Q: The target is a DUF3368 domain-containing protein from Cyanobacteriota: MIVVSDTSPLGSLALVDHVGLLQKIYSTVIIPEIVADELAAAQETRIQQLLTLEWIQVQPLSNITVAETLQQARRLDPGEAHAIVLAIQIKADELLIDERLGRREAKRYGLPVVGLLGVLLIAKQRTLIPKVQPIMDALVNQAGFRVSPQLYQRVLALSQEA

The starting minibinder is: DDEDRRELRRLLRRLRRLAERDPDMRILYRRVTEDGFSLRDFRRAAVEFVDSGRADPNSPESLIFLLYLVEDEDDEEEE

Computed backbone of the complex, before any changes:
């Protein structure tokens, strides 16, 4: 399985000490160089230290101009634009991306997007975590993750916790 | 419109594949196979299925598919 990630899913999971779920689910996560730069520039040490994880691998884009054009044309953050283009380049099976604009753009290209809520549901289904709700609450309270009351309840229904 | 129809066909193909291995996806598939069924109708059927509490998909792929259908709040009048 080939998985590419944007910055935000990695950073958010690091802030709640659950980034290890990605290794257990995906084995290896690939990031573009600019995502690595964004992680290195973060003020939070736990985020910076993600670059020491051997299962997070940096891979260059074959054509940075395509990513820069997409970024400007669609007003995407650099990490989002580069992650989308890298996912297309290497024919990734999934793209980890949480920001609304980036997710919509990735879907236009037919990329199989997965967000943090998807990662938590997979983790519960594989018995890697006992419950989704405490981690979802930690993401909201500690990582600035936003989820509507309706989606919150739907996630609990899908995880059999409602 | 043309983009919506293309997405609906793509989602129905994915749902049909999931339904081969997942009884819960078969339930959803039966609800949404009518001609003229819109993308909005499809998402509504998925939301109703999930909100009922009966959905218990048996694979990560089925979970992600249902989550994809119910998490797209930008088609709703919440703003």
């Amino acid at each position: 399985m080939i998985v590419v990630s944007d910055t935000s899913p990695l950073g958010s999971l690091a802030l709640v000490d659950h980034v290890g779920l990605l290794q257990k689910i995906y084995s290896t996560v690939i990031i573009p160089e600019i995502v690595a730069d964004e992680l290195a520039a973060a003020q939070e040490t736990r985020i910076q230290q993600l670059l020491t994880l051997e299962w997070i691998q940096v891979q260059p884009l074959s054509n940075i101009t395509v990513a820069e054009t997409l970024q400007q044309a669609r007003r995407l953050d650099p990490g989002e634009a580069h992650a989308i283009v890298l996912a297309i380049q290497i024919k990734a099976d999934e793209l980890l991306i949480d920001e609304r604009l980036g997710r919509r753009e990735a879907k236009r290209y037919g990329l199989p997007v997965v967000g943090l809520l998807g990662v938590l549901l997979i983790a519960k289904q594989r018995t890697l975590i006992p419950k989704v709700q405490p981690i979802m609450d930690a993401l909201v309270n500690q990582a600035g993750f936003r989820v509507s009351p309706q989606l919150y309840q739907r996630v609990l229904a899908l995880s059999q916790e409602a | 419109d043309d983009e919506d129809r293309r997405e609906l066909r793509r989602l129905l193909r994915r749902l049909r594949r999931l339904a081969e291995r997942d009884p819960d996806m078969r339930i959803l598939y039966r609800r949404v196979t009518e001609d003229g069924f819109s993308l909005r109708d499809f998402r509504r059927a998925a939301v109703e299925f999930v909100d009922s509490g009966r959905a218990d998909p048996n694979s990560p792929e089925s979970l992600i598919f249902l989550l994809y259908l119910v998490e797209d709040e930008d088609d709703e009048e919440e703003e």

Where do they meet?

A: The binder's third and fourth helices lie against a mostly helical site, where the target's Leu117, Leu121, Ile122, Leu151 and Leu158 offer hydrophobic surface and Arg103, Lys107 and Arg154 supply positive charge. All structures and outcomes here are computed, not measured, with each effect drawn from comparing predicted interfaces. Each mutant is judged against the template, the best design so far.

Q: Binder Leu66 rests on target Leu158, while Asp74 has no steady contact. Is Leu66Asp with Asp74Asn favourable or unfavourable for binding?

A: Very unfavourable, as predicted. No reliable pose emerges. A carboxylate beside a leucine is the likelier culprit, though the changes aren't separated.

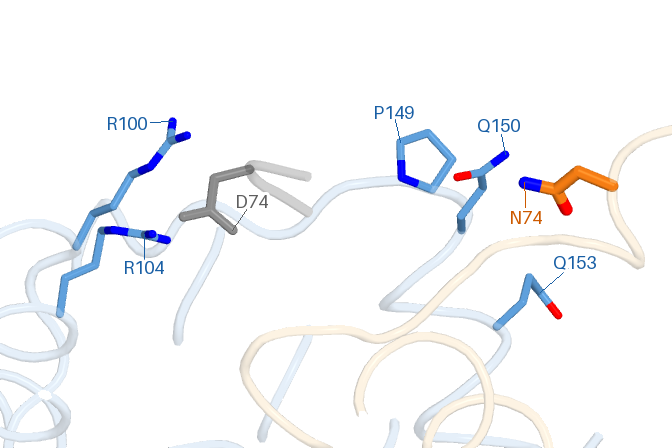
Asp74Asn overlaid on the template's pose near target Arg100, Arg104, Pro149, Gln150 and Gln153, with the old side chain gray, the new orange and target residues blue. Each close-up shows one of several predicted models, with close polar atoms joined by dashes; the description keeps to bonds found in a majority of the models.

Q: Binder Asp51 forms a salt bridge with target Arg154, and Pro60 touches Ile122 and Gln125. Does Asp51Val with Pro60Glu favour binding or disfavour it?

A: The prediction strongly disfavours it and leaves the binder's placement uncertain. Valine cannot pair with arginine, and glutamate brings charge toward an isoleucine; either could be responsible.

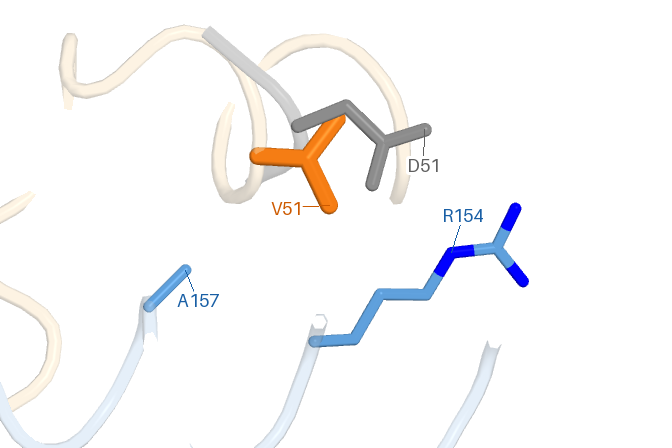
Asp51Val overlaid on the template's pose, beside target Arg154 and Ala157.

Q: Binder Val50 lies against target Arg154 and Leu158, and Val70 against Arg154. How would Val50Glu with Val70Tyr change the interaction?

A: It is expected to weaken it greatly, with no dependable docking. Glutamate may suit Leu158 poorly, or tyrosine may crowd Arg154.

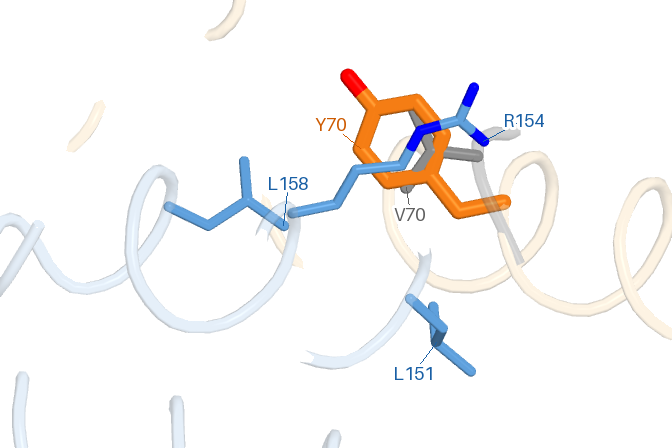
Val70Tyr with target Leu151, Arg154 and Leu158.

Q: Binder Ala55 makes a backbone hydrogen bond to target Gln160. What would you expect from Ala55Met together with Val50Gln, at the valine touching Arg154 and Leu158?

A: Probably much weaker binding. The pose is again unresolved. Both mutants with a polar residue at 50 fare badly, suggesting a need for hydrophobic contact, but each carries a second change.

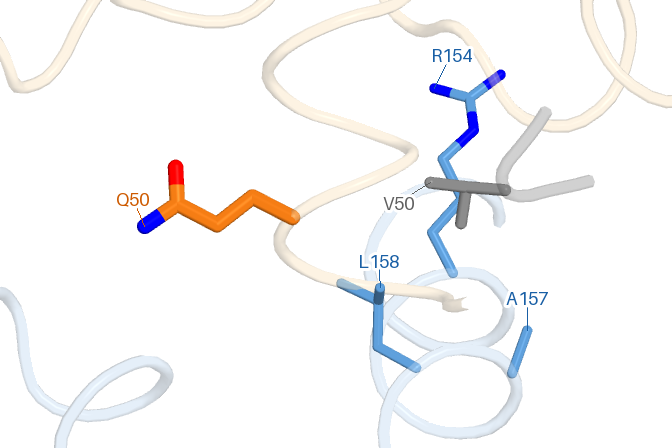
Val50Gln overlaid on the template's pose, near target Arg154, Ala157 and Leu158.

Q: Binder Pro57, in a loop, has no stable contact, and Tyr68 leans on target Lys107. Is Pro57Asn with Tyr68Met favourable or unfavourable?

A: Favourable in the prediction, so both changes enter the template. Met68 keeps the Lys107 contact and Asn57 grazes Gln160. Binder Asp75 reaches Arg100, while Ala55 loses its hydrogen bond and Ile64 leaves Val114. A freer loop or a more flexible side chain may help the binder settle, but the credit can't be divided.

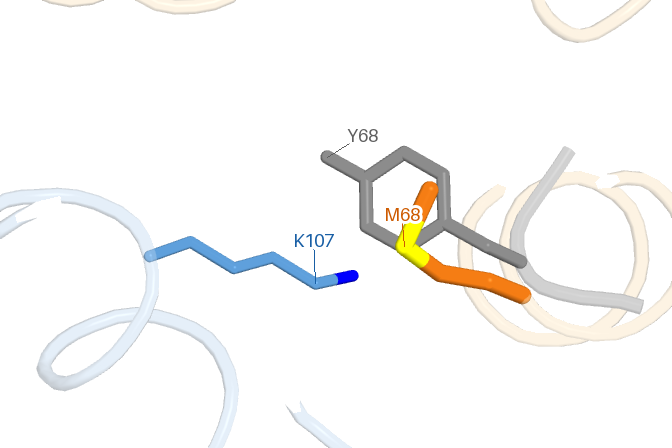
Tyr68Met beside target Lys107.

Q: In this template, binder Glu3 pairs with target Arg108, and Glu71 touches Leu151. Does Glu3Gln with Glu71Ser favour binding?

A: It is predicted to disfavour it. Both new residues only brush those partners, and binder Asp74 comes off Leu151. The lost salt bridge and the shorter reach at 71 may each contribute.

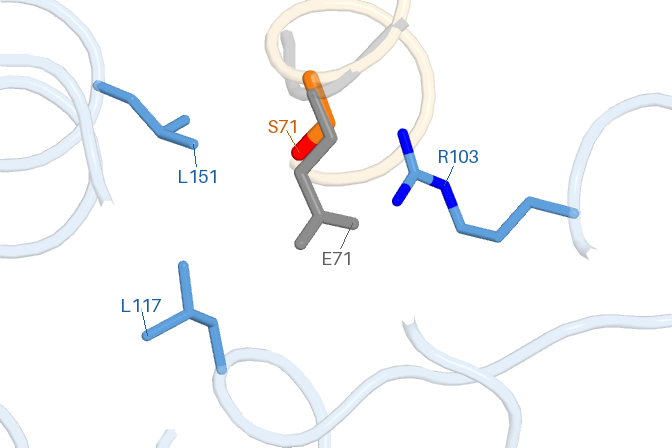
Glu71Ser with target Arg103, Leu117 and Leu151.

Q: How would Val70Gln alone, at the binder's contact with target Arg154, change the interaction?

A: The modelled interaction weakens sharply. Glutamine still meets Arg154, but binder Asp74 loses Leu151. Together with the tyrosine mutant, this suggests that 70 suits a compact, nonpolar side chain.

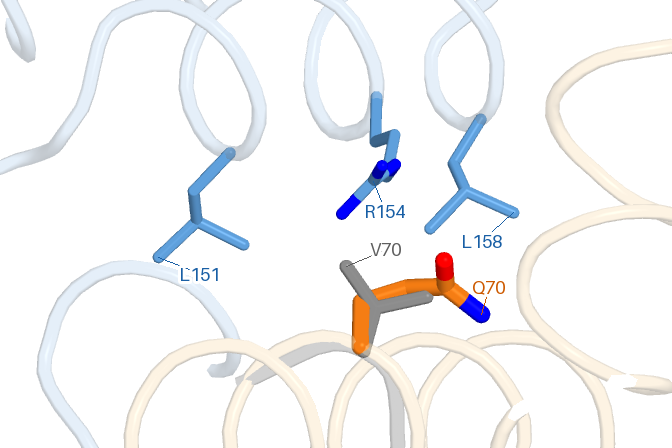
Val70Gln among target Leu151, Arg154 and Leu158.

Q: Binder Phe37 sits in a loop with no lasting target contact. What would Phe37Gly do to binding strength, if anything?

A: Probably nothing, and the template stays. Glycine makes no steady contact either, as fits a position away from the interface. Binder Asp56 gains a hydrogen bond to Gln160 without evident benefit.

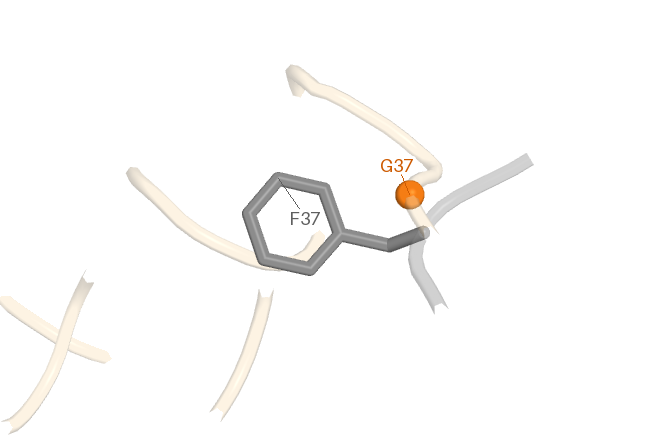
Phe37Gly, with no target residue near enough to draw.

Q: Is Glu71Ala, at the binder glutamate touching target Leu151, favourable or unfavourable?

A: Strongly unfavourable, by prediction. Alanine still touches Leu151, but binder Asp74 loses that contact, as with serine. Glutamate's length and charge near Arg103 may steady this part of the helix. The contacts don't explain why the serine double mutant suffers less.

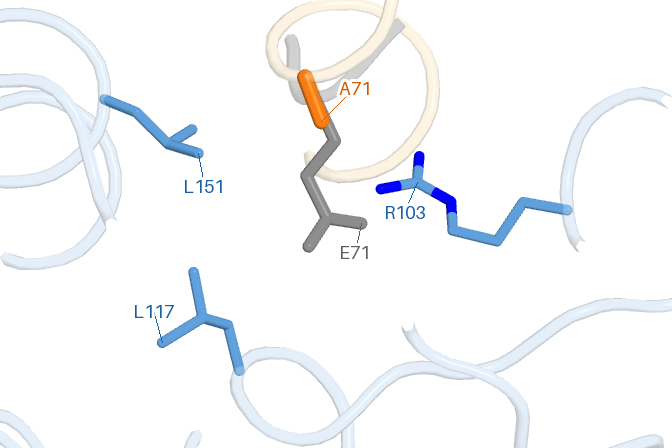
Glu71Ala near target Arg103, Leu117 and Leu151.

Q: Binder Pro60 now meets target Gln125, and Ile64 nestles against Gly118, Leu121 and Ile122. Does Pro60Leu with Ile64Tyr favour binding or disfavour it?

A: It heavily disfavours predicted binding, and no trustworthy pose forms. Tyrosine may be too large against the helix at Gly118, or proline may be needed to shape the start of the binder's fourth helix.

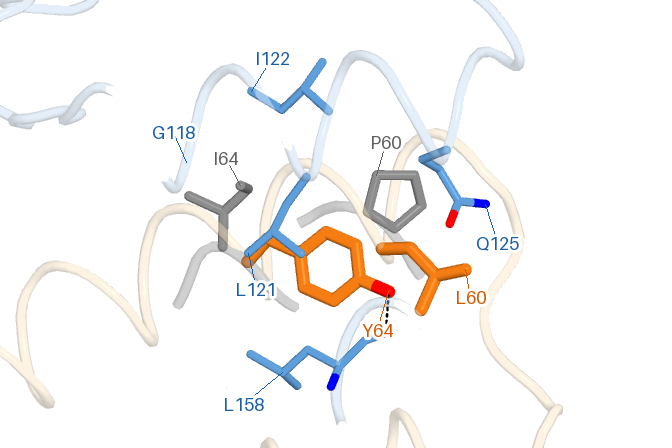
Ile64Tyr and Pro60Leu with target Gly118, Leu121, Ile122, Gln125 and Leu158.

Q: Binder Asp72 makes salt bridges to target Arg103 and Lys107. How would Asp72Asn change the interaction?

A: It is expected to weaken it substantially. Asparagine only skims Lys107, and binder Glu3 and Arg10 lose contacts with Arg108 and Lys107. A regained Ala55 hydrogen bond and a salt bridge from Asp75 to Arg100 don't compensate. Since the shape hardly changes, the charge is probably what matters.

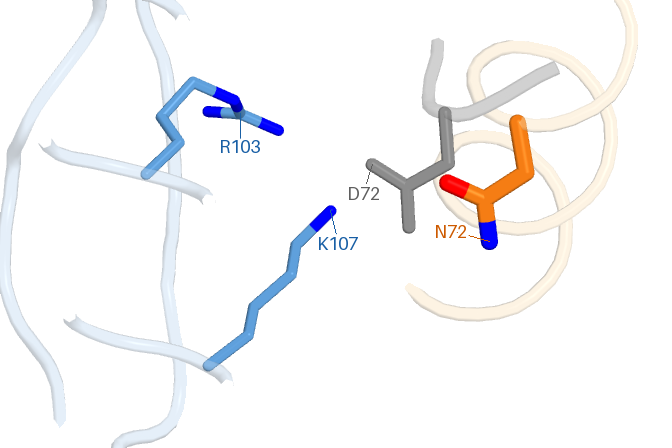
Asp72Asn beside target Arg103 and Lys107.

Q: Binder Val50 touches target Arg154 and Leu158, while Asp56 just grazes Gln160. What would you expect from Val50Trp with Asp56Ser?

A: Probably no real difference in binding, so neither is kept. Tryptophan retains both partners, adds Leu121 and hydrogen-bonds to the Arg154 backbone, while Ser56 brushes Leu158. Binder Ile64 and Met68 gain contacts, but Val47, Pro60 and Leu66 lose some. Position 50 seems to accept hydrophobic bulk, with gains and losses perhaps cancelling.

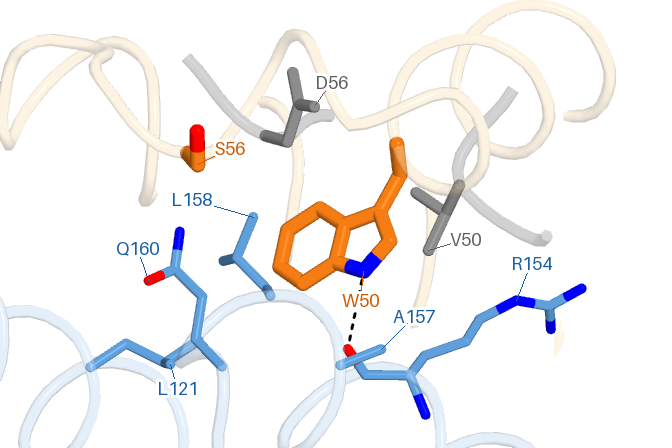
Val50Trp and Asp56Ser with target Leu121, Arg154, Ala157, Leu158 and Gln160.

Q: Binder Val47 presses against target Arg154. Is Val47Ala favourable or unfavourable?

A: Favourable, as modelled, and it joins the template. Alanine scarcely reaches Arg154, which gains a salt bridge with binder Glu73. Pro60 makes a backbone hydrogen bond with Gln125, and Ile64 also meets that glutamine. Trimming the side chain may give the arginine room to find a better partner.

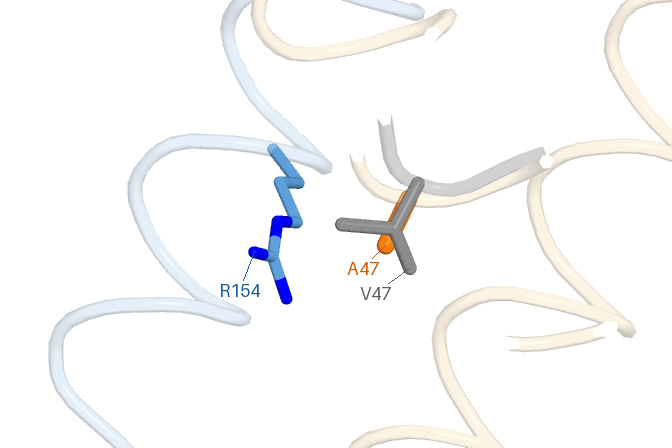
Val47Ala beside target Arg154.

Q: Binder Asp1 has no steady partner on the target. Does Asp1Ser favour binding or disfavour it?

A: It disfavours it markedly in the prediction. Serine has no steady partner either, yet binder Arg10 loses Lys107 and Gly110, and Glu78 loses its salt bridge to Arg100. Reduced attraction to a basic site is possible, but local contacts don't explain so large an effect.

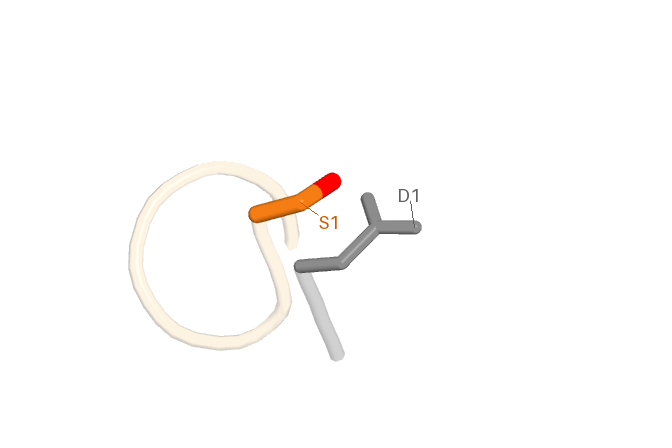
Asp1Ser, with the template overlaid on the mutant's pose and no target residue close enough to draw.

Q: Binder Ala47 is only just in contact with target Arg154. How would Ala47Glu change the interaction?

A: The computed interaction becomes far weaker. Glutamate does form a salt bridge with Arg154, and binder Leu63 and Glu79 gain contacts, but Glu3 and Arg10 lose their hold on Arg108, Lys107 and Gly110. Alanine outperforms both valine and glutamate, suggesting that space matters more here than another ion pair.

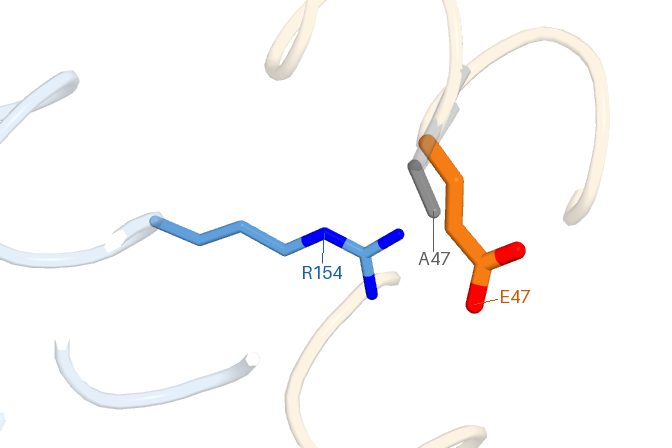
Ala47Glu beside target Arg154.

Q: Which design comes out best overall?

A: The one carrying Val47Ala, Pro57Asn and Tyr68Met. Its predicted interface is confident and far better than the starting one.

Its sequence is: DDEDRRELRRLLRRLRRLAERDPDMRILYRRVTEDGFSLRDFRRAAAEFVDSGRADNNSPESLIFLLMLVEDEDDEEEE

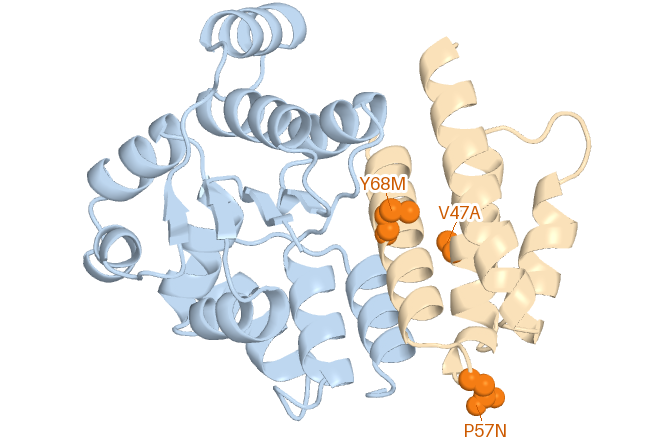
The final complex, with the target pale blue, the binder pale orange and side chains that differ from the start as orange spheres.

Q: What does this target want from a binder?

A: The predictions favour a hydrophobic centre with acidic edges. Binder Val50, Ile64, Leu66 and Leu67 cover target Leu117, Leu121, Ile122 and Leu158, with Pro60 at Gln125 and Met68 at Lys107. Target Arg154 is best served by compact Val70, salt bridges from Asp51 and Glu73, and a small residue at 47.

Binder Glu71 and Asp72 engage Arg103, with Asp72 also holding Lys107, and single changes support keeping both. Glu3, Asp75, Glu78 and Glu79 pair with Arg108, Arg103, Arg100 and Arg104 respectively. Asp1 is also favoured, for unclear reasons.

The predictions argue against removing the acids at 1, 71 or 72, or placing longer side chains at 47 or 70. Polar residues at 50 or 66, replacements for Asp51 or Pro60, and tyrosine at 64 also look risky, though that evidence comes only from double mutants.